# Antibody Fv variants against enamine deaminase RidA

The starting design was an antibody Fv that sat across helices and adjoining loops of RidA, an enamine deaminase from Actinomycetota. All structures and binding effects here were computed, and none was tested experimentally.

Target: MVPFDFPGECSPNGYSNVVTIDSGARLVWTSGQVAAGPDGVVPSGWEEQTRQVFRNLGAALETAGASWEHVVKLTFYVVGTDELPVVRAVRDEFVNVAAPPTSTLIRVAGLLRPEFLLEVEAVAAL

Starting design: VH: EVQLVQSGAEVKKPGASVKVSCKASGYPNPYSFMHWVRQAPGQGLEWIGGILPGNGDTIYRRKFQGRVTMTADTSTSTVYMELSSLRSEDTAVYYCARQMARSLGYWGQGTLVTVSS VL: DVQVTQSPSSLSASVGDRVTITCRSSQSSYDIGYGYGLSWYLHKPGKAPQLLIYEASFRRSGVPDRFSGSGSGTDFTLTISSLQPEDFATYYCMQYSDGLFTFGQGTKVEIK

The two are predicted to dock like this:
Amino acid sequence: MVPFDFPGECSPNGYSNVVTIDSGARLVWTSGQVAAGPDGVVPSGWEEQTRQVFRNLGAALETAGASWEHVVKLTFYVVGTDELPVVRAVRDEFVNVAAPPTSTLIRVAGLLRPEFLLEVEAVAAL
Amino acid sequence: EVQLVQSGAEVKKPGASVKVSCKASGYPNPYSFMHWVRQAPGQGLEWIGGILPGNGDTIYRRKFQGRVTMTADTSTSTVYMELSSLRSEDTAVYYCARQMARSLGYWGQGTLVTVSS
Amino acid sequence: DVQVTQSPSSLSASVGDRVTITCRSSQSSYDIGYGYGLSWYLHKPGKAPQLLIYEASFRRSGVPDRFSGSGSGTDFTLTISSLQPEDFATYYCMQYSDGLFTFGQGTKVEIK
Repeated sequence: MVPFDFPGECSPNGYSNVVTIDSGARLVWTSGQVAAGPDGVVPSGWEEQTRQVFRNLGAALETAGASWEHVVKLTFYVVGTDELPVVRAVRDEFVNVAAPPTSTLIRVAGLLRPEFLLEVEAVAAL
Repeated sequence: EVQLVQSGAEVKKPGASVKVSCKASGYPNPYSFMHWVRQAPGQGLEWIGGILPGNGDTIYRRKFQGRVTMTADTSTSTVYMELSSLRSEDTAVYYCARQMARSLGYWGQGTLVTVSS
Repeated sequence: DVQVTQSPSSLSASVGDRVTITCRSSQSSYDIGYGYGLSWYLHKPGKAPQLLIYEASFRRSGVPDRFSGSGSGTDFTLTISSLQPEDFATYYCMQYSDGLFTFGQGTKVEIK
């Protein structure tokens, strides 16, 4: 059982609008993850970069004993918006689509390195 | 990377049942739908149904309702499709596939099921 | 029920030709957050189908850029800008609607 609830209806864009977290839940924040894999390689293109970011997020969550079912918030920083359907498609390979996290998405002027297309951070509760 | 590995070929008699398995590896997700698609000889691709492994929710094409059962074992990242009351027209290659967006992004190698007397 | 019709059912072409395949659905699959739930697949005998295009127009990672998808409403097109020897295969469109997937009948692309 998870120590939180997503009241209300889910957005058509595949996220929840609100989360309530129980008193006493253990909270986990990740640093923002970029598309550099363990060997430092950055794949080209939105699909493979998004997949690498979500793999990196999963690894970070795992160090705190959390998994994708515990995630209550995702925050996306993207350098462009034409490929958002790709970002959502890949996100939905990882998140609980029956109870999706709350979400914020921000278009930014740039990320730390020019080849990064997106950065994502997560909050979880367990 | 996601890989889907299916069980081996089956030969069955009419009236029998067949159960095909599909094991996911390389980032399995019990909250992504897994689907079954078949192709009979000389025919196109035909979607059968899908299952959400994490909660067991299923949806089946009306044609297969009552003859197909899909189940999942999340501890082994394996889904199953059982087709009962087999007929010769059920002879086909059966594929499992994992949903990606509103499409089928990852496919198993296929399992030949032959129904003959 | 959704009906999905591809045109043509087969075609003959030479290497280097531009090939166009159309897909028509009996109802729209539009979703505000995701767009059109229309995808295109390549299928060769003895191999698993391969996703080429998803959400009507987005090329799957690793698919060559000679493949493109377009369309809206109920009418969609797969284009191969310059046919290569490995592109001789059967192509399927597939529509998602309310949790159900429906394949078109397929288009066989044969060498002339």

Binder residues are marked HC (heavy chain) or LC (light chain), and unmarked residues belong to the target. Numbering is sequential along each chain.

HC R98 and HC Y106 converged on E93, near the end of a target helix, while HC N29 hydrogen-bonded to the backbone there and HC Y31 lay against N96 in the following loop. LC Y34 engaged R88, R91 and D92 on the same helix. On another helix, E47 was held by LC Y54, LC R60 and LC S61. Each variant was made from, and compared with, the best design so far, called the template.

1. Judged against the template, LC F58->Y conferred essentially no change in predicted binding. Both rings at this CDR-L2 position rested on E83, P85 and V86. The added hydroxyl reached the backbone of D82 without evident benefit, and the mutation was not kept.

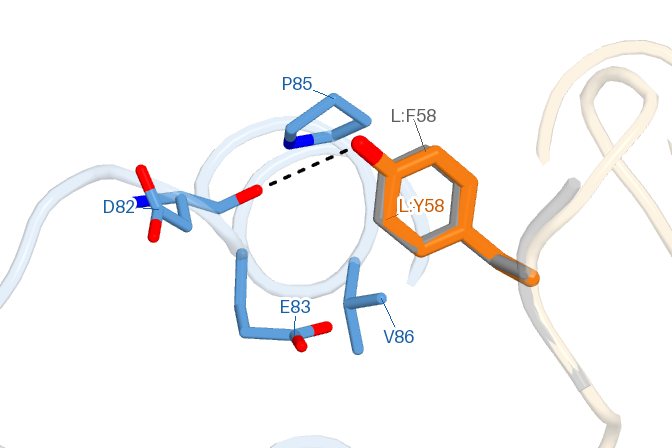
LC F58->Y beside D82, E83, P85 and V86, with the old side chain gray, the new one orange and target residues blue. Each close-up shows one of several predicted models, with close polar atoms joined by dashes; the description keeps to bonds found in a majority of the models.

2. With HC R98->L, binding was expected to be severely compromised. The CDR-H3 arginine had formed a salt bridge with E93 and a hydrogen bond to its backbone. A leucine side chain can supply neither, a likely cause, although the variant could not be placed reliably on the target. Arginine stayed.

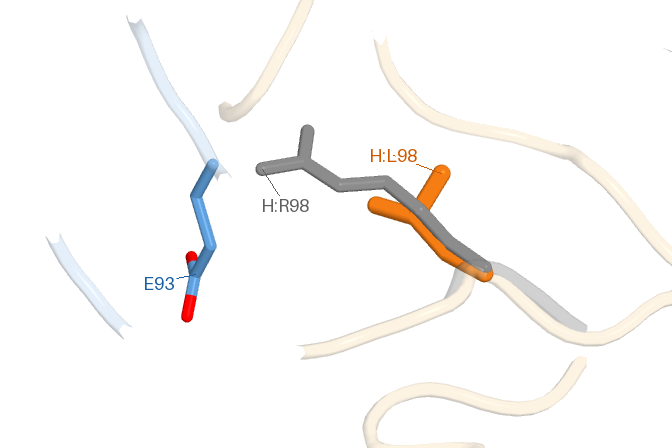
HC R98->L near E93, with the variant laid onto the template's pose.

3. The computed estimate was that HC A101->G strengthened binding. Removing the methyl group gave up most of this CDR-H3 position's contact with A89, but neighboring HC M100 now packed against E93. Glycine may have let the loop settle more comfortably against the helix. This variant became the template.

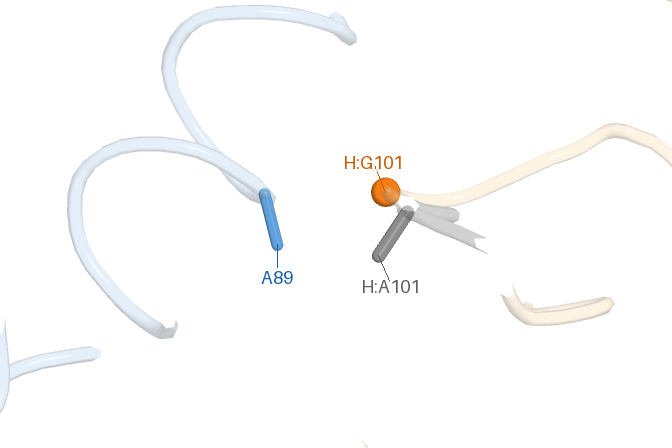
HC A101->G next to A89.

4. The predicted affinity conferred by HC S32->K with LC S61->Q trailed the template's by a wide margin. HC S32, in CDR-H1, had hydrogen-bonded to the D92 backbone, and LC S61, in CDR-L2, to E47 and E48. Longer side chains may not have fitted, but no dependable binding arrangement emerged and neither mutation was tried alone. Both were dropped.

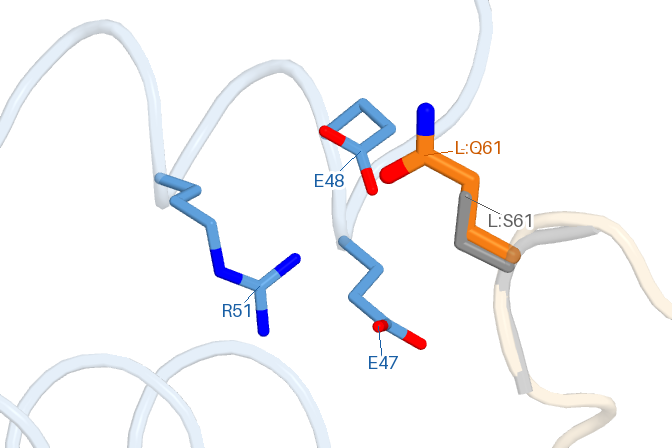
LC S61->Q near E47, E48 and R51, with the variant laid onto the template's pose.

5. As a result of HC Y31->N, modeled affinity decreased. The CDR-H1 tyrosine had lain against E69 and N96 and hydrogen-bonded to E69, whereas the shorter asparagine reached only N96. Other contacts shifted in both directions, but losing the broad ring was a plausible cause. Tyrosine was retained.

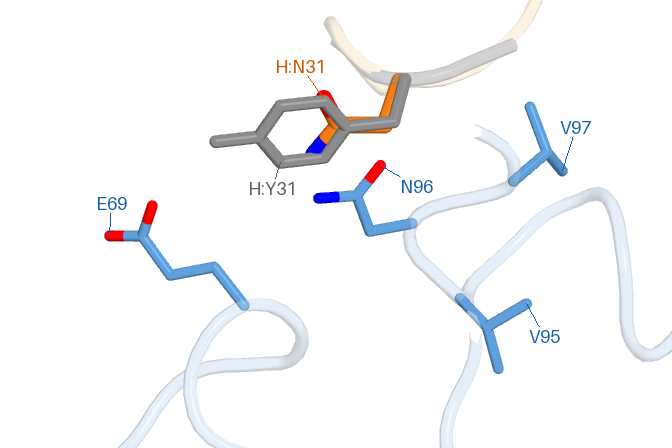
HC Y31->N with E69, V95, N96 and V97.

6. Compared with the template, HC M100->F conferred improved binding in the prediction. Methionine had touched E47 and E93; phenylalanine kept both and added A89 and V90. The CDR-H3 ring seemed to fill the space between the two helices better, outweighing a lost hydrogen bond from HC S32 to the D92 backbone. It was carried forward.

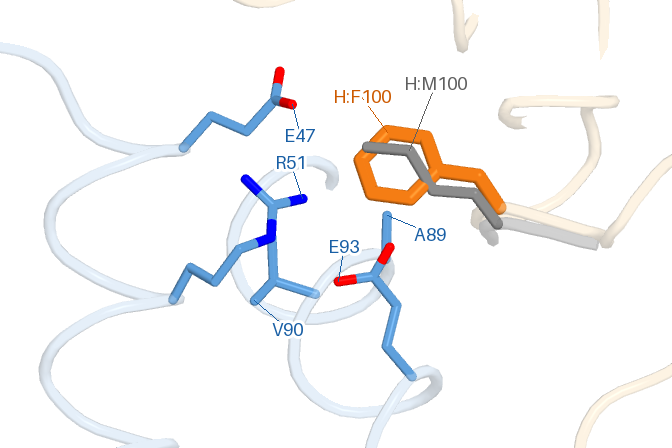
HC M100->F among E47, R51, A89, V90 and E93.

7. With LC E55->I, binding was expected to improve. This CDR-L2 glutamate had contacted only P85, while isoleucine covered both P85 and V86, as LC F58 drew away from P85. A branched hydrocarbon probably suited this nonpolar patch better than a carboxylate, which is costly to remove from water. The mutation joined the template.

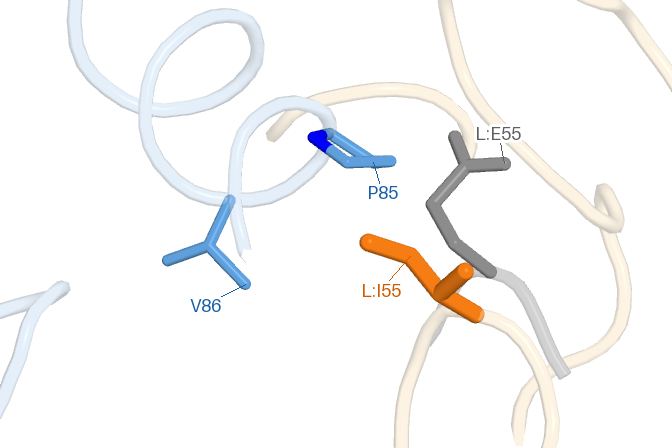
LC E55->I beside P85 and V86.

8. The estimate was that HC Y31->F left predicted binding about unchanged. In this template the tyrosine had no hydrogen bond to E69, and either ring lay against N96. Together with the asparagine variant, this suggested that the ring mattered more than its hydroxyl. The template stood.

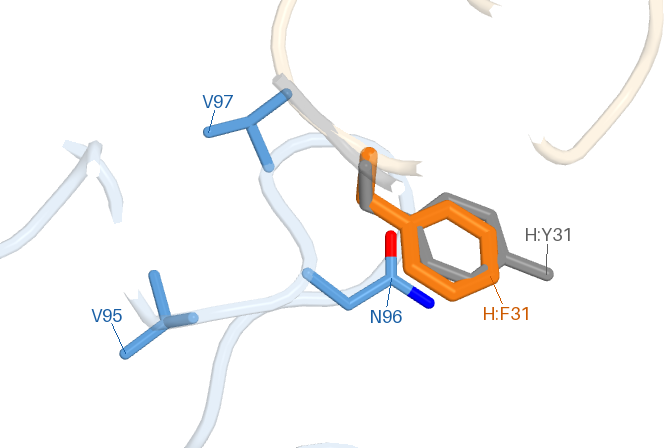
HC Y31->F alongside V95, N96 and V97.

9. The modeled affinity conferred by LC Y34->K fell below the template's. The CDR-L1 tyrosine had leaned on N13, R88 and D92 and hydrogen-bonded to R91 and D92. Lysine managed only a hydrogen bond to the P12 backbone. It lacked the flat packing surface, and its charge may have been unwelcome near the arginines. It was not adopted.

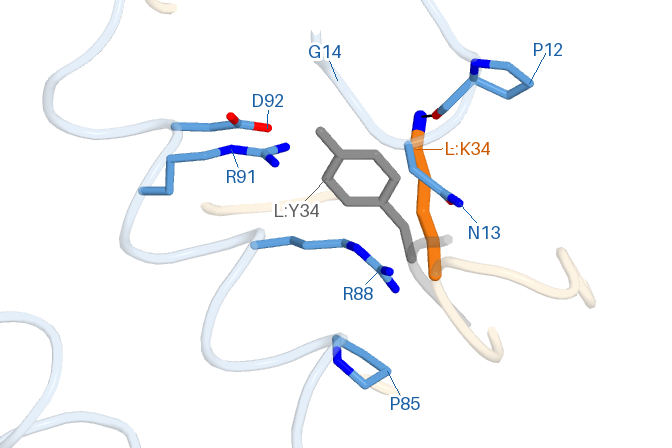
LC Y34->K with P12, N13, R88, R91 and D92.

10. After LC F58->H, computed affinity roughly held. Histidine preserved the contact with V86 and added a hydrogen bond to E83. As with tyrosine here, the extra polar contact brought no clear return, perhaps because water satisfied these groups equally well. Phenylalanine remained.

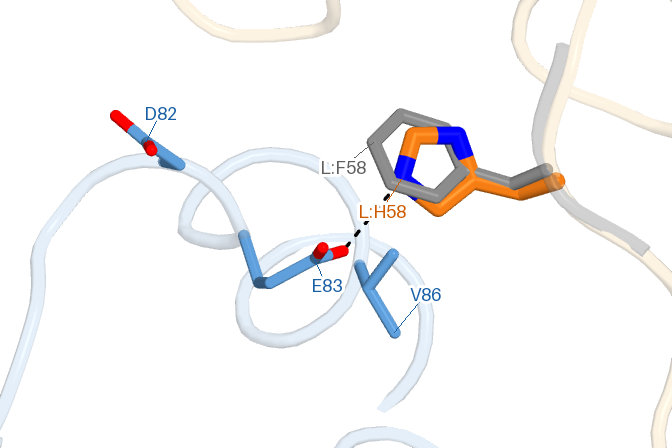
LC F58->H near D82, E83 and V86.

11. Judged against the template, HC F100->T conferred greatly diminished predicted binding. Threonine still touched E93 but fell short of E47, A89 and V90. The small polar side chain presumably left the space between the helices underfilled, and the variant was set aside.

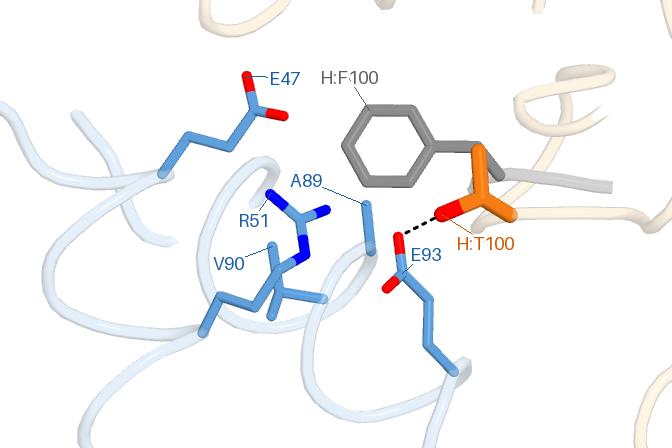
HC F100->T among E47, R51, A89, V90 and E93.

12. With LC F58->W, binding was expected to be largely untouched. The larger ring contacted E83 as well as V86, to no clear advantage. Every aromatic residue tried here performed similarly, suggesting a tolerant position, and the template was left as it was.

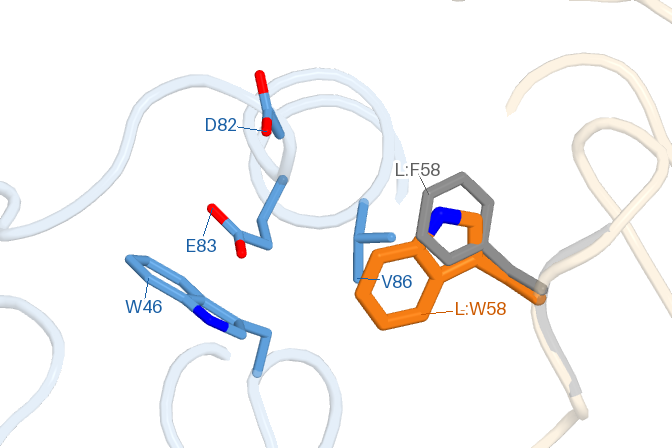
LC F58->W with W46, D82, E83 and V86.

13. The prediction was that HC S32->N together with HC N55->Y strengthened binding. Where serine had only grazed D92, HC N32 hydrogen-bonded to its backbone and met V97. In CDR-H2, HC Y55 turned a marginal contact with A98 into packing against N96 and A98, with a hydrogen bond to N96. HC N29 also gained a bond to the D92 backbone, and HC Y31 regained its bond to E69. The pair apparently tightened the hold on the helix end and loop, though their separate shares were unknown. Both were carried forward.

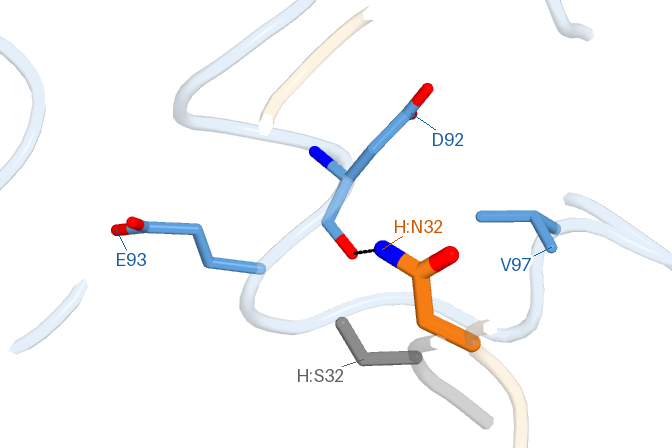
HC S32->N beside D92, E93 and V97.

14. The computed affinity conferred by HC F100->M trailed that of the template. Methionine contacted E47 alone, giving up A89, V90 and E93, and HC N29 lost its bond to the D92 backbone. This reversal supported the inference that a broad, rigid ring fitted better than a flexible chain. Phenylalanine stayed.

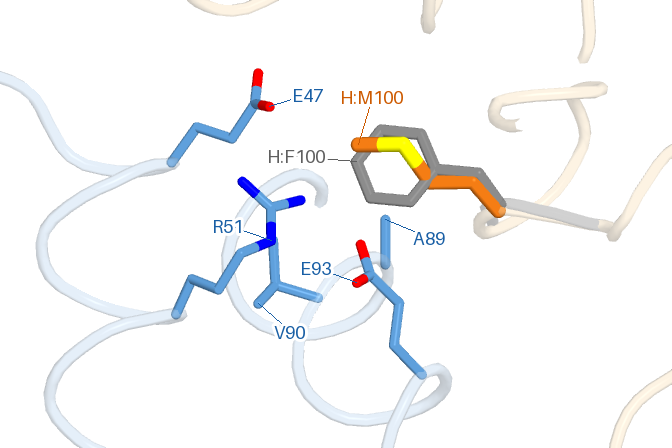
HC F100->M among E47, R51, A89, V90 and E93.

15. Following LC R60->K, predicted affinity held about level. Both CDR-L2 side chains formed a salt bridge with E47 and sat close to the like charge of R51, so either cation seemed adequate. Heavy-chain hydrogen bonds were gained and lost with little net effect, and the mutation was not kept.

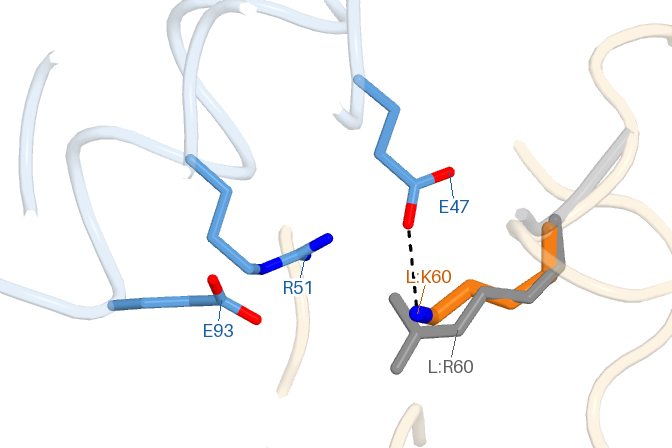
LC R60->K near E47, R51 and E93.

16. Relative to the template, HC L52->Y with LC Y54->D conferred much poorer modeled binding. In CDR-H2, HC Y52 hydrogen-bonded to N96 and rested on V97 and A98, which leucine had hardly reached. However, the framework residue LC Y54 had bonded to E47 and packed against E47 and V86, and aspartate made no lasting contact. HC N29 also lost backbone bonds. Replacing a ring with an acid near E47 was a plausible cause, but neither mutation was isolated. Both were discarded.

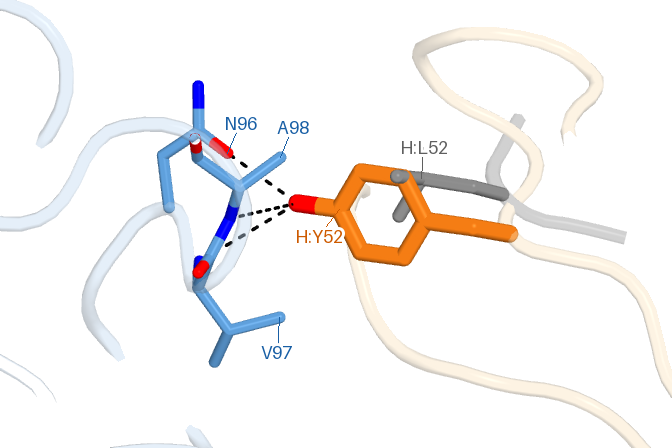
HC L52->Y alongside N96, V97 and A98.

17. With HC N29->P and LC Y54->N, binding was expected to be heavily compromised. HC N29, in CDR-H1, had hydrogen-bonded to the backbone from D92 through V95; proline, which has no donor, merely brushed E93. Nearby HC Y31 and HC N32 lost hydrogen bonds too. LC N54, though uncharged, also failed to keep tyrosine's contacts with E47 and V86. Either mutation could have done the damage, and neither was retained.

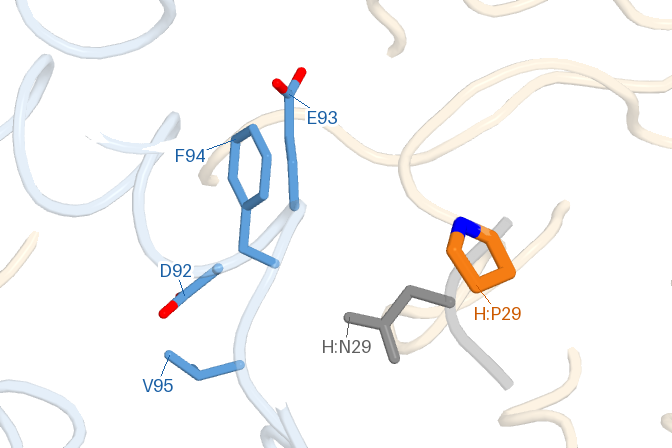
HC N29->P beside D92, E93, F94 and V95.

The best design overall was variant 13, predicted to bind far better than the start. It carried HC S32->N, HC N55->Y, HC M100->F, HC A101->G and LC E55->I.

Final design: VH: EVQLVQSGAEVKKPGASVKVSCKASGYPNPYNFMHWVRQAPGQGLEWIGGILPGYGDTIYRRKFQGRVTMTADTSTSTVYMELSSLRSEDTAVYYCARQFGRSLGYWGQGTLVTVSS VL: DVQVTQSPSSLSASVGDRVTITCRSSQSSYDIGYGYGLSWYLHKPGKAPQLLIYIASFRRSGVPDRFSGSGSGTDFTLTISSLQPEDFATYYCMQYSDGLFTFGQGTKVEIK

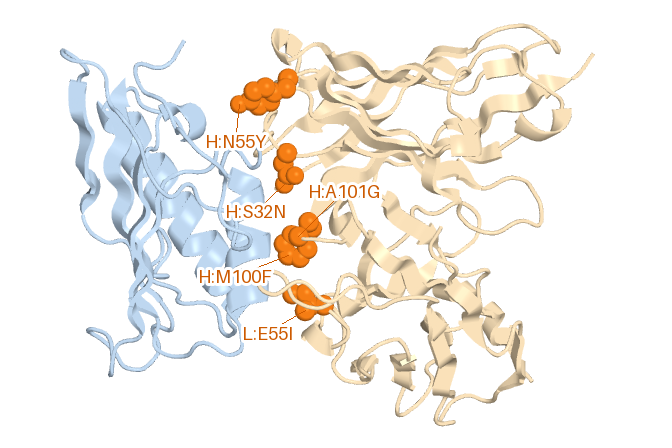
The final complex, with the target pale blue, the binder pale orange and side chains that differ from the start as orange spheres.

The predictions favored a binder that covered the helix from P85 to F94 with nonpolar surface while satisfying the charged residues around it. That meant an aromatic ring at HC 100 spanning E47, A89, V90 and E93, glycine beside it at HC 101, and a hydrophobic side chain at LC 55 over P85 and V86. Arginine at HC 98 suited E93, and tyrosine at LC 34 suited R88, R91 and D92.

At the helix end and following loop, they favored a ring at HC 31 and, on the evidence of paired mutations only, asparagines at HC 29 and HC 32 to bond with the backbone and tyrosine at HC 55. Near E47, either arginine or lysine served at LC 60, while LC 58 accepted every aromatic residue tried.

The predictions disfavored smaller nonaromatic side chains at HC 31 or HC 100, leucine at HC 98 and lysine at LC 34. With less certainty about the individual cause, they also argued against short polar residues at LC 54, proline at HC 29, and lysine at HC 32 combined with glutamine at LC 61.